Mutating a minibinder against an Oceanospirillales GP-PDE domain protein

The target was a GP-PDE domain-containing protein from Oceanospirillales, possibly just one domain of the full protein. Its binding site was mostly helical, with a few loop residues, and mixed nonpolar side chains with charged and polar ones.

Target sequence: MKQLLLLMLSFSSFSRPLMIAHAGGGINGMNYTNSLEAMDANYAKGFRYFELDFSWTSDNELVCLHDWKKRFKKVFGYKLKKPLTFQQFQKILIKTKSVHPCTPETLAQWLIKHPDARVITDVKHNNLQAITKLRDYYPSMMPQFIIQFYQPYEYQALKKLGFKDLIWILYQYDGSKKSVITEAQKMNLVAISMRASQAKKKTYQQLLKLGKKIFVYTINKQDKVNKLHNIYGVTGFYTDFLNP

Starting binder, 94 residues: MSERIEALLRLVRSFGEYVRRDVPPGDREELSRAVEALERDPTLESAEALAEVLEGYYRRKREADDSRPIRYQARFALLLGKAVLEAMEAERRR

Modelled complex:
């Protein structure tokens, strides 16, 4: 009995965890690029799951960008006082000699050419509006999207829009730890994504007993992946620089 | 049938389901039949038939409504059909 139980637990933890290329994954030591070059490089290494950040332009279009402040400067080398228009962003993409963050159009083209790839979306502002716009303009991408959402009320709205593959990511949620358990029981999720410190807590470990998967962001040391996977039952990891 | 072709067919089926919300049942049935025919008998001919169904549907839709969302939908439906054709052509050459 004890030997069979240990074998069953080992078998459950024996499969490799899912590795997710954070913001397209690292390229030439740089992270947060959300770029076609990063996606190409990491796809060639064997990644099939890509987390991408989306930001709104000042004229209400979307671009693959973490934010218009720190990460814009990281990618393009200078500061802005306010978000660009879409046309201004496209002009920067034409002129850049570095990396090319995606637009919805170039992302849709990339995804058709990589039909086994999946995109995990991260839209920090007006998520439902953004996802609805992407669905309406680029429906070919939707089967490849895994939608992250932040508040429980977004879950019902996304289900009503027809999305099935959903991740609840906790970095914006300010409800109690107990409420995470009770709300998750009402949801059919690909995973619940959290920080490593949260995944270790006894309260959040109860999610595993309820049949939920836990993903952890952002991990760049293999020893941490191994410990979180083998000891704490984490099955997915957002990474900048680890291999898939 | 290659893993790439299977993945593309899954995209075509799922794309059809997203489109179905605003499409008469007959057009959705035509798309479903074309996909099923390609899955059952994966040939260049069945892939061409699927691409023609996608092209024809969006050509008609644009004639009725040439709005910006419909133009984007039409372009990417054609790109998806072209991707299926290119994958089948590559498979035939092996």
């Amino acid at each position: 009995m004890k030997q069979l139980l240990l074998l069953m637990l080992s078998f459950s933890s024996f499969s490799r965890p899912l590795m997710i290329a954070h913001a397209g994954g690292g390229i030439n030591g740089m992270n947060y690029t959300n770029s076609l070059e990063a996606m190409d490089a990491n796809y060639a290494k064997g990644f099939r799951y890509f987390e991408l950040d989306f930001s709104w332009t000042s004229d209400n279009e979307l671009v693959c960008l973490h934010d218009w402040k720190k990460r814009f400067k990281k990618v393009f080398g200078y500061k802005l006082k306010k978000p660009l228009t879409f046309q201004q962003f496209q002009k920067i993409l034409i002129k850049t000699k570095s990396v090319h963050p995606c637009t919805p159009e170039t992302l849709a083209q990339w995804l058709i050419k990589h039909p086994d790839a999946r995109v995990i979306t991260d839209v920090k502002h007006n998520n439902l509006q953004a996802i609805t716009k992407l669905r309406d303009y680029y429906p070919s991408m939707m089967p490849q999207f895994i939608i992250q959402f932040y508040q429980p009320y977004e879950y019902q709205a996304l289900k009503k829009l027809g999305f099935k593959d959903l991740i609840w990511i906790l970095y914006q949620y300010d409800g109690s730890k107990k409420s995470v358990i009770t709300e998750a029981q009402k949801m059919n999720l690909v995973a619940i994504s959290m920080r490593a410190s949260q995944a270790k807590k006894k309260t959040y470990q109860q999610l595993l007993k309820l049949g939920k998967k836990i993903f952890v962001y952002t991990i760049n040391k293999q020893d941490k992946v191994n410990k979180l996977h083998n000891i704490y039952g984490v099955t997915g990891f957002y990474t900048d620089f680890l291999n898939p | 049938m290659s893993e790439r072709i299977e993945a593309l067919l899954r995209l075509v089926r799922s794309f059809g389901e997203y489109v179905r919300r605003d499409v008469p049942p007959g057009d959705r049935e035509e798309l479903s039949r074309a996909v099923e025919a390609l899955e059952r008998d994966p040939t260049l001919e069945s892939a061409e038939a699927l691409a023609e169904v996608l092209e024809g549907y969006y050509r008609r839709k644009r004639e009725a409504d040439d709005s910006r969302p419909i133009r984007y939908q039409a372009r990417f439906a054609l790109l998806l059909g072209k991707a299926v054709l290119e994958a089948m052509e590559a498979e035939r050459r092996r």

The site centered on target residues E105 to P115 and R135 to Q144, which the binder met mainly with helices 1 and 4. All structures and outcomes here were computed, and real binding may differ. Each trial was made from the best design so far, the incumbent, and compared with it.

Trial 1. R4V/R68K changed binder R4, which lay against target P115 from helix 1, and the loop residue R68, which touched target Y137 and formed a salt bridge with target E61. The pair was predicted to be deleterious, and the starting design remained the incumbent. No reliable binding pose emerged. Valine has less reach than arginine, and lysine offers fewer hydrogen bonds, so either mutation could have been responsible.

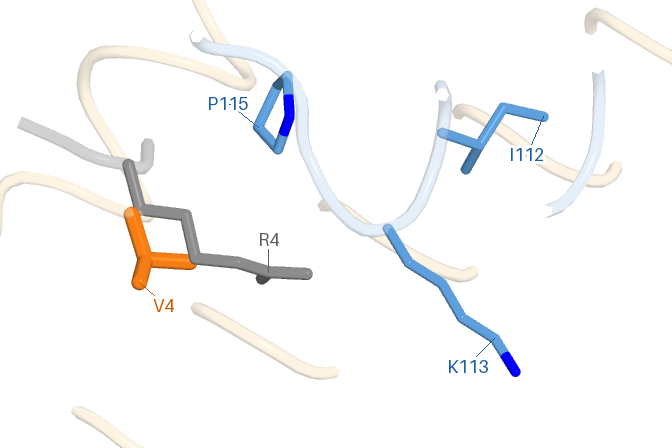
R4V near target I112, K113 and P115, overlaid on the earlier pose, with the old side chain gray, the new one orange and target residues blue. Only one of the repeated predictions is pictured each time, with dashes for its possible hydrogen bonds; the discussion ignores those that don't recur across predictions.

Trial 2. L11W replaced a helix 1 leucine that rested against target P143 and Q144. It was computed to be unfavorable and was dropped. The variant could not be placed with confidence, perhaps because an indole ring needed more room than this spot offered.

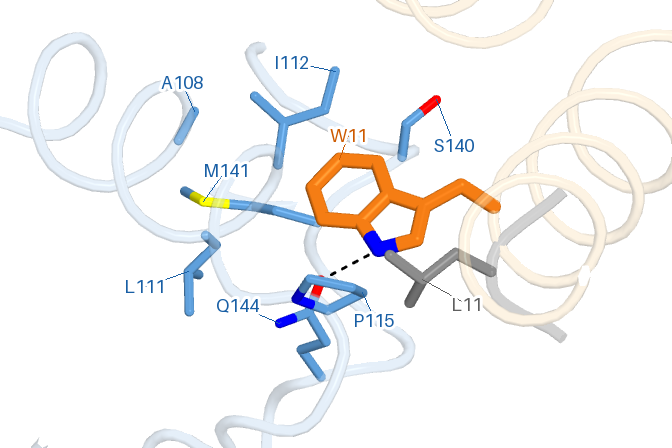
L11W among target residues including I112, P115, S140 and Q144.

Trial 3. Y18D altered a helix 1 tyrosine that only grazed target P139. The predicted effect was negative, so the incumbent stayed. The binding pose was uncertain. So light a contact explained little, though aspartate is a poor helix former and has no ring to lay against a proline.

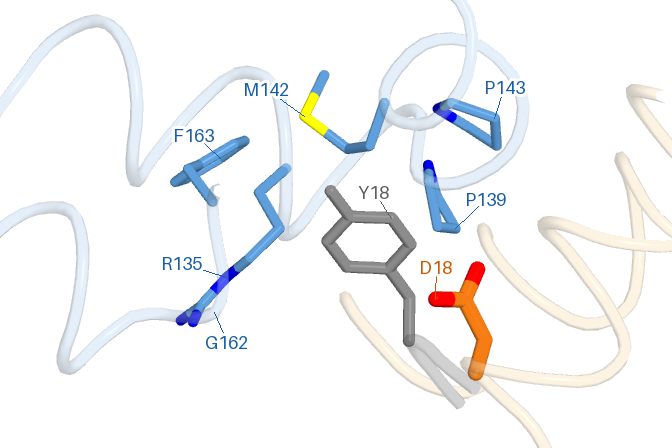
Y18D overlaid on the earlier pose, near target R135, P139, M142 and P143.

Trial 4. A7Y/A83E changed binder A7, which sat against target P115 from helix 1, and A83, which brushed target I112 from helix 4. Together they were predicted to be harmful, and neither was kept. No dependable pose was found. Tyrosine may have crowded the proline, or glutamate may have put a charge too close to the isoleucine.

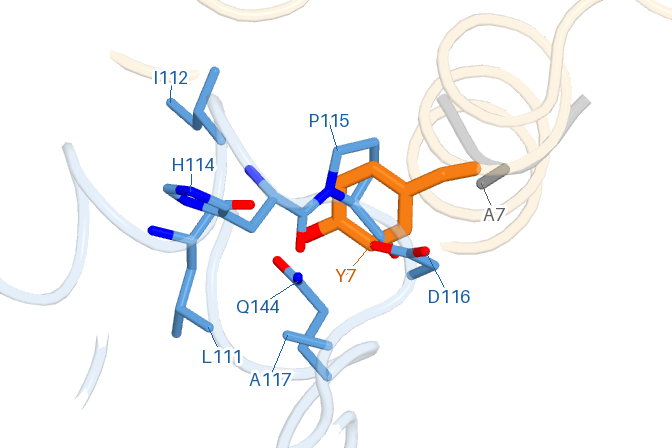
A7Y overlaid on the earlier pose, near target H114, P115, D116 and Q144.

Trial 5. Q73E/R75H involved two polar residues of helix 4. Binder Q73 hydrogen bonded to the backbone of target D136, and R75 formed a salt bridge with target E105. The combination was computed to be unfavorable and was discarded. Its placement was unresolved. Glutamate lacks glutamine's hydrogen bond donor, and histidine is shorter than arginine and mostly uncharged, so both links were plausibly at risk.

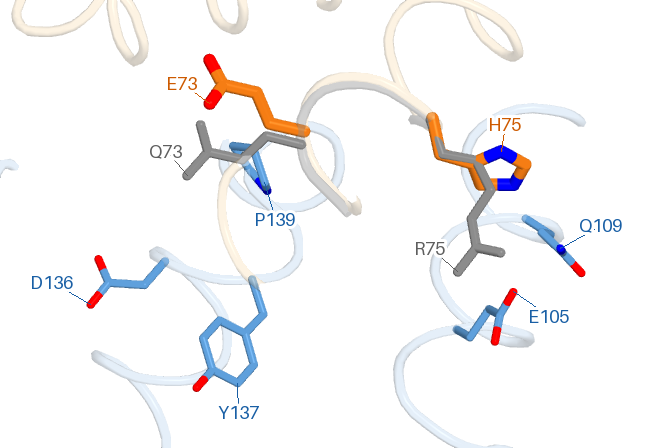
Q73E/R75H with target E105, Q109, D136 and Y137.

Trial 6. L80K swapped a helix 4 leucine that made only glancing contact with target I112. The mutation was predicted to be deleterious, leaving the incumbent in place. There was no trustworthy pose to inspect. A charged amine probably suited this nonpolar neighborhood less well than a compact hydrocarbon side chain did.

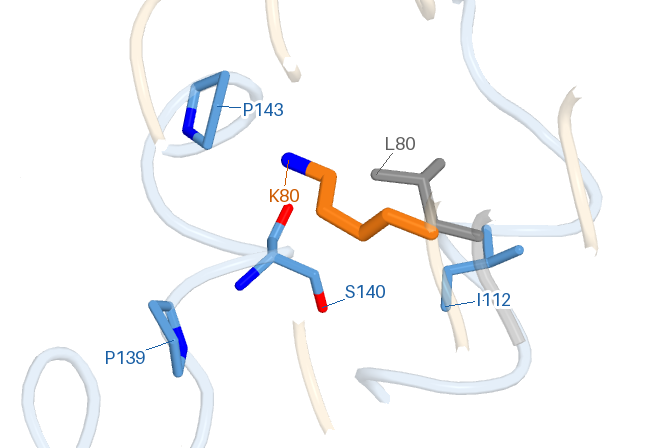
L80K overlaid on the earlier pose, near target I112, P139, S140 and P143.

Trial 7. R75E reversed the charge of the helix 4 arginine paired with target E105. Its predicted effect was negative, and it was not kept. Although the pose was uncertain, the likely reason was simple: an attraction would have become a repulsion between carboxylates. This single mutation gave the most direct support for a positive charge here.

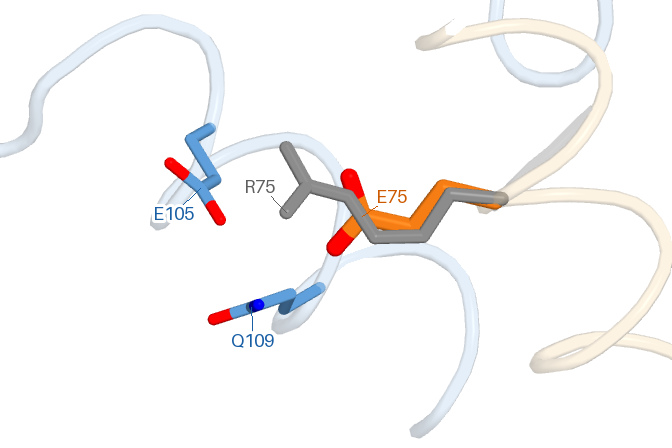
R75E with target E105 and Q109.

Trial 8. F15R/Y18S replaced two aromatic residues of helix 1, F15 lying against target S140 and Y18 skimming target P139. This pair was predicted to be harmful and was set aside. No convincing complex was obtained. Losing both rings may have removed useful nonpolar surface or weakened the binder's own packing, but their shares could not be separated.

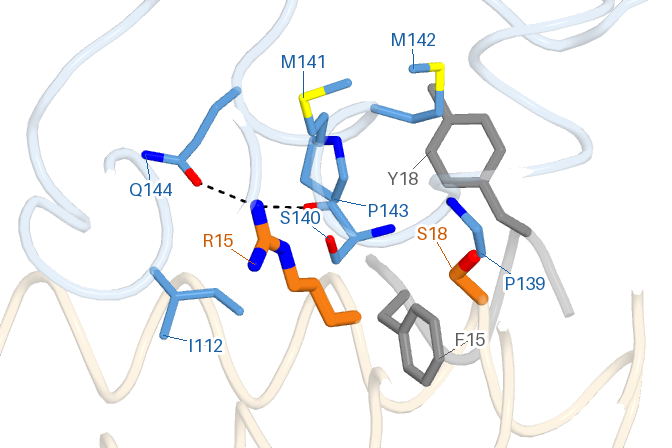
F15R/Y18S near target P139, S140, M142 and P143.

Trial 9. F15K changed only the helix 1 phenylalanine that contacted target S140. The result was computed to be unfavorable, and the incumbent stood. Again the pose was unreliable. Alongside trial 8, this suggested that a flexible, positively charged side chain was a poor substitute for the ring.

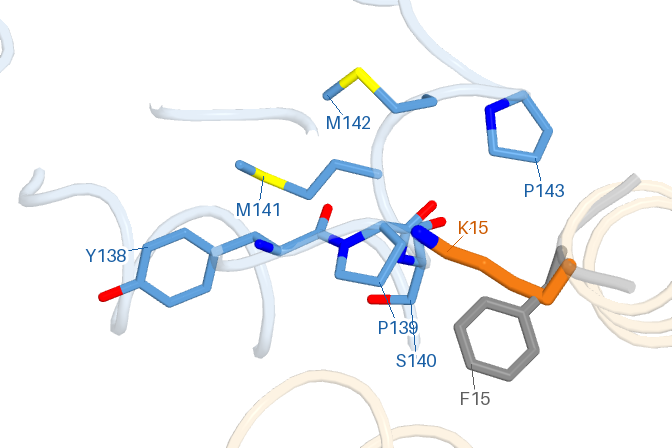
F15K overlaid on the earlier pose, near target Y138, P139, S140 and P143.

Trial 10. E17V/Y18E changed neighbors on helix 1 that lightly touched target K164 and P139, respectively. The predicted effect was negative, so both were dropped. The variant had no well-defined position on the target. Every variant lacking binder Y18 had now fared worse, consistent with a useful ring, although only Y18D tested that position alone.

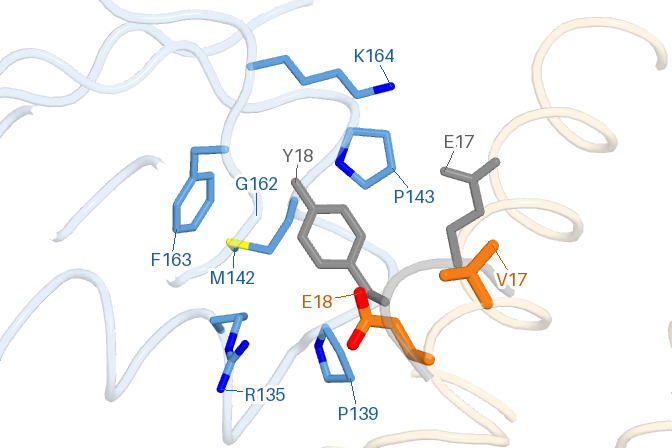
E17V/Y18E near target R135, P139, F163 and K164.

Trial 11. L79I exchanged a helix 4 leucine, in contact with target Q109 and I112, for its isomer. It was predicted to be deleterious and was not carried forward. The pose could not be established. Isoleucine branches closer to the backbone, which may have spoiled the fit or strained the helix despite the unchanged size.

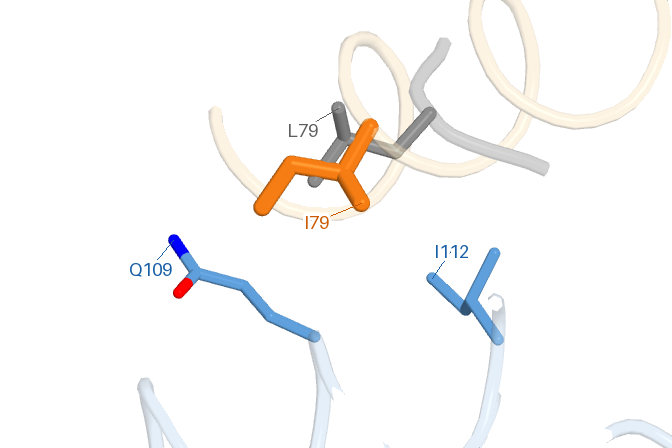
L79I with target Q109 and I112.

Trial 12. R21Y replaced a helix 1 arginine that sat close to the like charge of target R135. The mutation was computed to be unfavorable, and the starting design was still the incumbent. No credible pose resulted. The contacts did not explain this, since removing an apparent repulsion would ordinarily be expected to help.

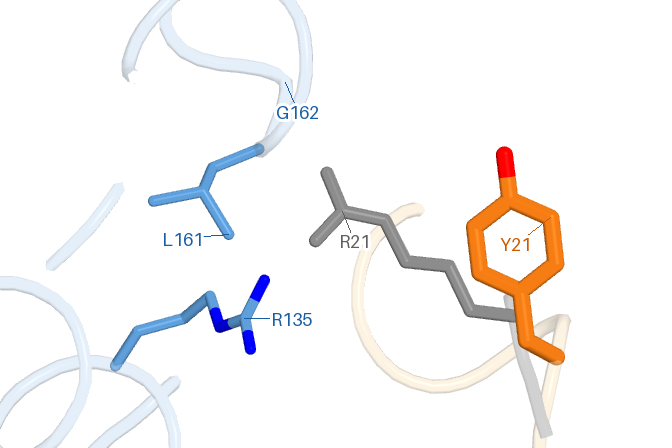
R21Y overlaid on the earlier pose, near target R135, L161 and G162.

Trial 13. F76I/K82R changed two helix 4 residues. Binder F76 nestled against target A108, I112, Y138 and S140, while K82 had no consistent target contact. The pair was predicted to be strongly beneficial and became the incumbent. Binder I76 retained A108, I112 and Y138 but not S140, and R82 made no consistent contact either. On helix 1, L11 gained target I112 and S140, S14 gained a hydrogen bond to the backbone of target P139, and F15 lost its contact with S140. The smaller residue at 76 may have let helix 1 settle differently, though neither mutation was tested alone.

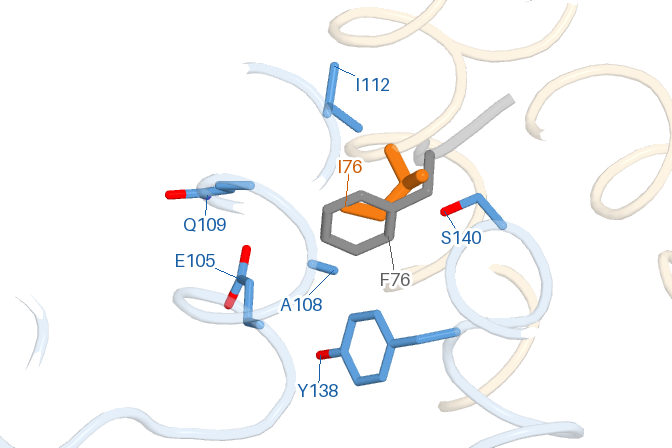
F76I among target A108, I112, Y138 and S140.

Trial 14. Q73N/L80Y, also on helix 4, changed the glutamine bonded to the backbone of target D136 and the leucine that now lay against target I112 and S140. The predicted effect was strongly negative, and the trial 13 design stayed. Confidence in the pose was lost. Asparagine may have been too short to reach the backbone, or tyrosine too bulky for the leucine's space.

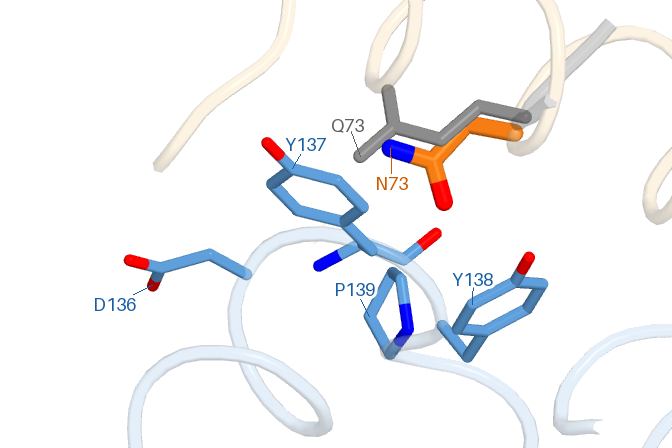
Q73N near target D136, Y137, Y138 and P139.

Trial 15. R75F/L80F replaced the arginine that both leaned on and ion-paired with target E105, and the leucine touching target I112 and S140. The pair was predicted to be very harmful and was discarded. Binder F75 still touched E105 but could form no salt bridge, and F80 kept only I112. Binder L11 lost target I112 and S140, while R4 left target P115 and hydrogen bonded to target Y43. The missing charge, a ring displacing helix 1, or both could have accounted for the drop.

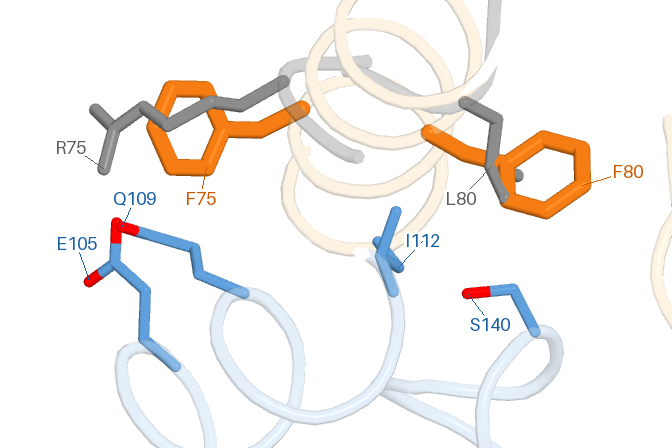
R75F/L80F with target E105, Q109, I112 and S140.

Trial 16. R4Y/I70L changed binder R4, which lay on target P115 and now also hydrogen bonded to the backbone of target K113, and I70, a helix 4 residue without persistent target contact. This was computed to be highly unfavorable, so the incumbent held. Binder Y4 kept P115 but not the hydrogen bond, and L70 stayed off the interface. Binder L8 gained target I112, while L11 lost target S140. Arginine's reach and donor groups may have mattered, as in trial 1, but an indirect effect of I70L remained possible.

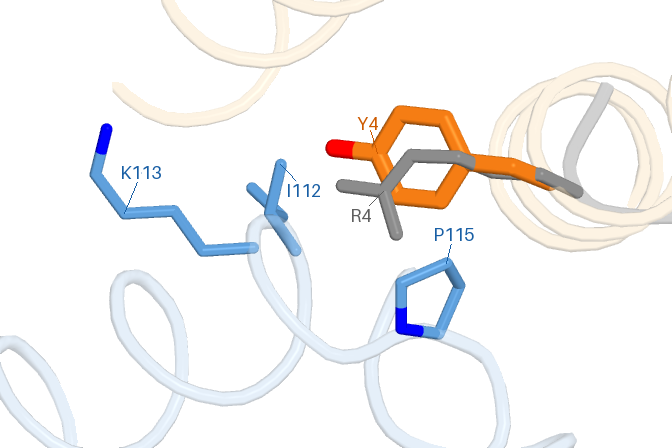
R4Y with target I112, K113 and P115.

Trial 17. L11S replaced the helix 1 leucine, by then in contact with target I112, S140, P143 and Q144. It was predicted to be beneficial and became the incumbent. Binder S11 touched S140 and hydrogen bonded to its backbone. Elsewhere, binder Y18 lost target R135, I76 lost target I112, L80 lost target S140, and D22 came near the like charge of target D136. A small, well-placed hydroxyl apparently outweighed those costs. A preference for less bulk also fitted L11W, although that was tested in the starting design.

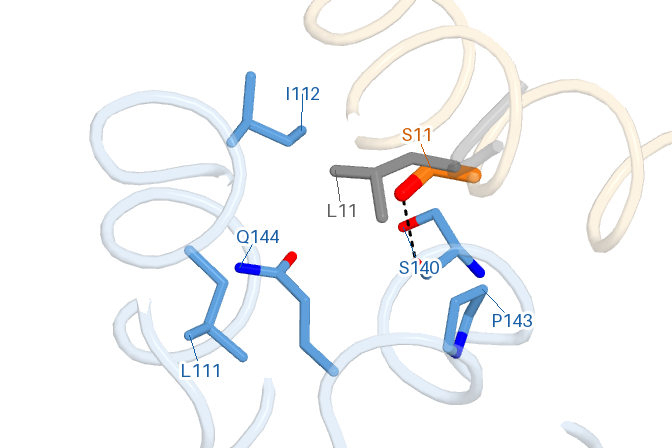
L11S near target I112, S140, P143 and Q144.

Trial 18. F15K/I76A changed binder F15 on helix 1, now only brushing target P139, and I76 on helix 4, which sat against target A108 and Y138. The pair was predicted to be strongly deleterious, and neither mutation was kept. No reliable pose remained. Alanine may have left the nonpolar patch underfilled, but F15K had already been unfavorable alone, so I76A could not be assigned the loss.

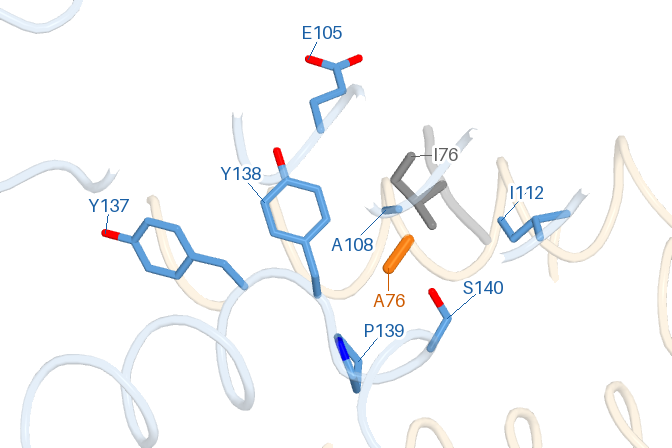
I76A among target A108, I112, Y138 and S140.

The best design overall came from trial 17 and carried L11S/F76I/K82R. It was predicted to be far better than the start, with a confidently modelled interface.

Final binder: MSERIEALLRSVRSFGEYVRRDVPPGDREELSRAVEALERDPTLESAEALAEVLEGYYRRKREADDSRPIRYQARIALLLGRAVLEAMEAERRR

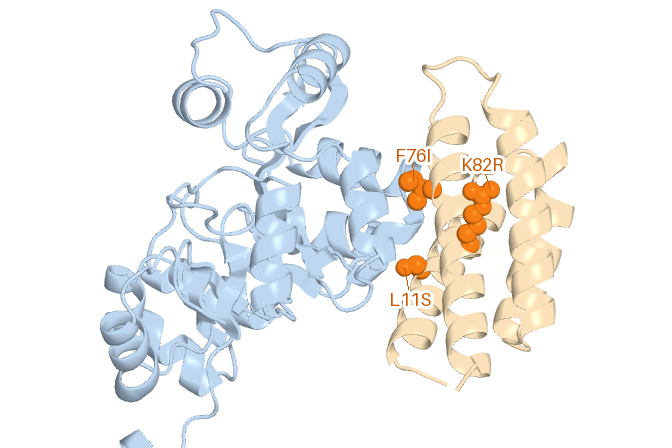
The final complex, with the target pale blue, the binder pale orange and side chains that differ from the start as orange spheres.

On helix 4, the predictions favored medium-sized aliphatic side chains against the target's nonpolar surface: I76 against target A108 and Y138, L80 against target I112, and L79 beside target Q109. The support for I76 came only in combination with K82R. Binder P69 and Y72 covered target Y137, with Y72 also reaching Y138, though neither was varied. At binder position 75, arginine paired with target E105 was preferred in every comparison.

On helix 1, the predictions favored polar groups able to reach the target's backbone: R4 to K113, S11 to S140 and S14 to P139. Of these, only S11 was established by a single mutation. Around them, binder R4, A7 and L8 met target P115, R10 and S14 met target P143, and Y18 lay against target D136 and P139.

Among binder substitutions tested alone, the predictions disfavored tryptophan at 11, lysine at 15 or 80, aspartate at 18, glutamate at 75 and isoleucine at 79. Paired mutations also cautioned against aromatics at 80 and against replacing R4 or Q73. Like charges persisted between binder R21 and target R135, and between binder D22 and target D136, but the one mutation tried there, R21Y, was computed to be unfavorable. Overall, the predictions favored moderate bulk, backbone hydrogen bonds and a positive charge facing target E105.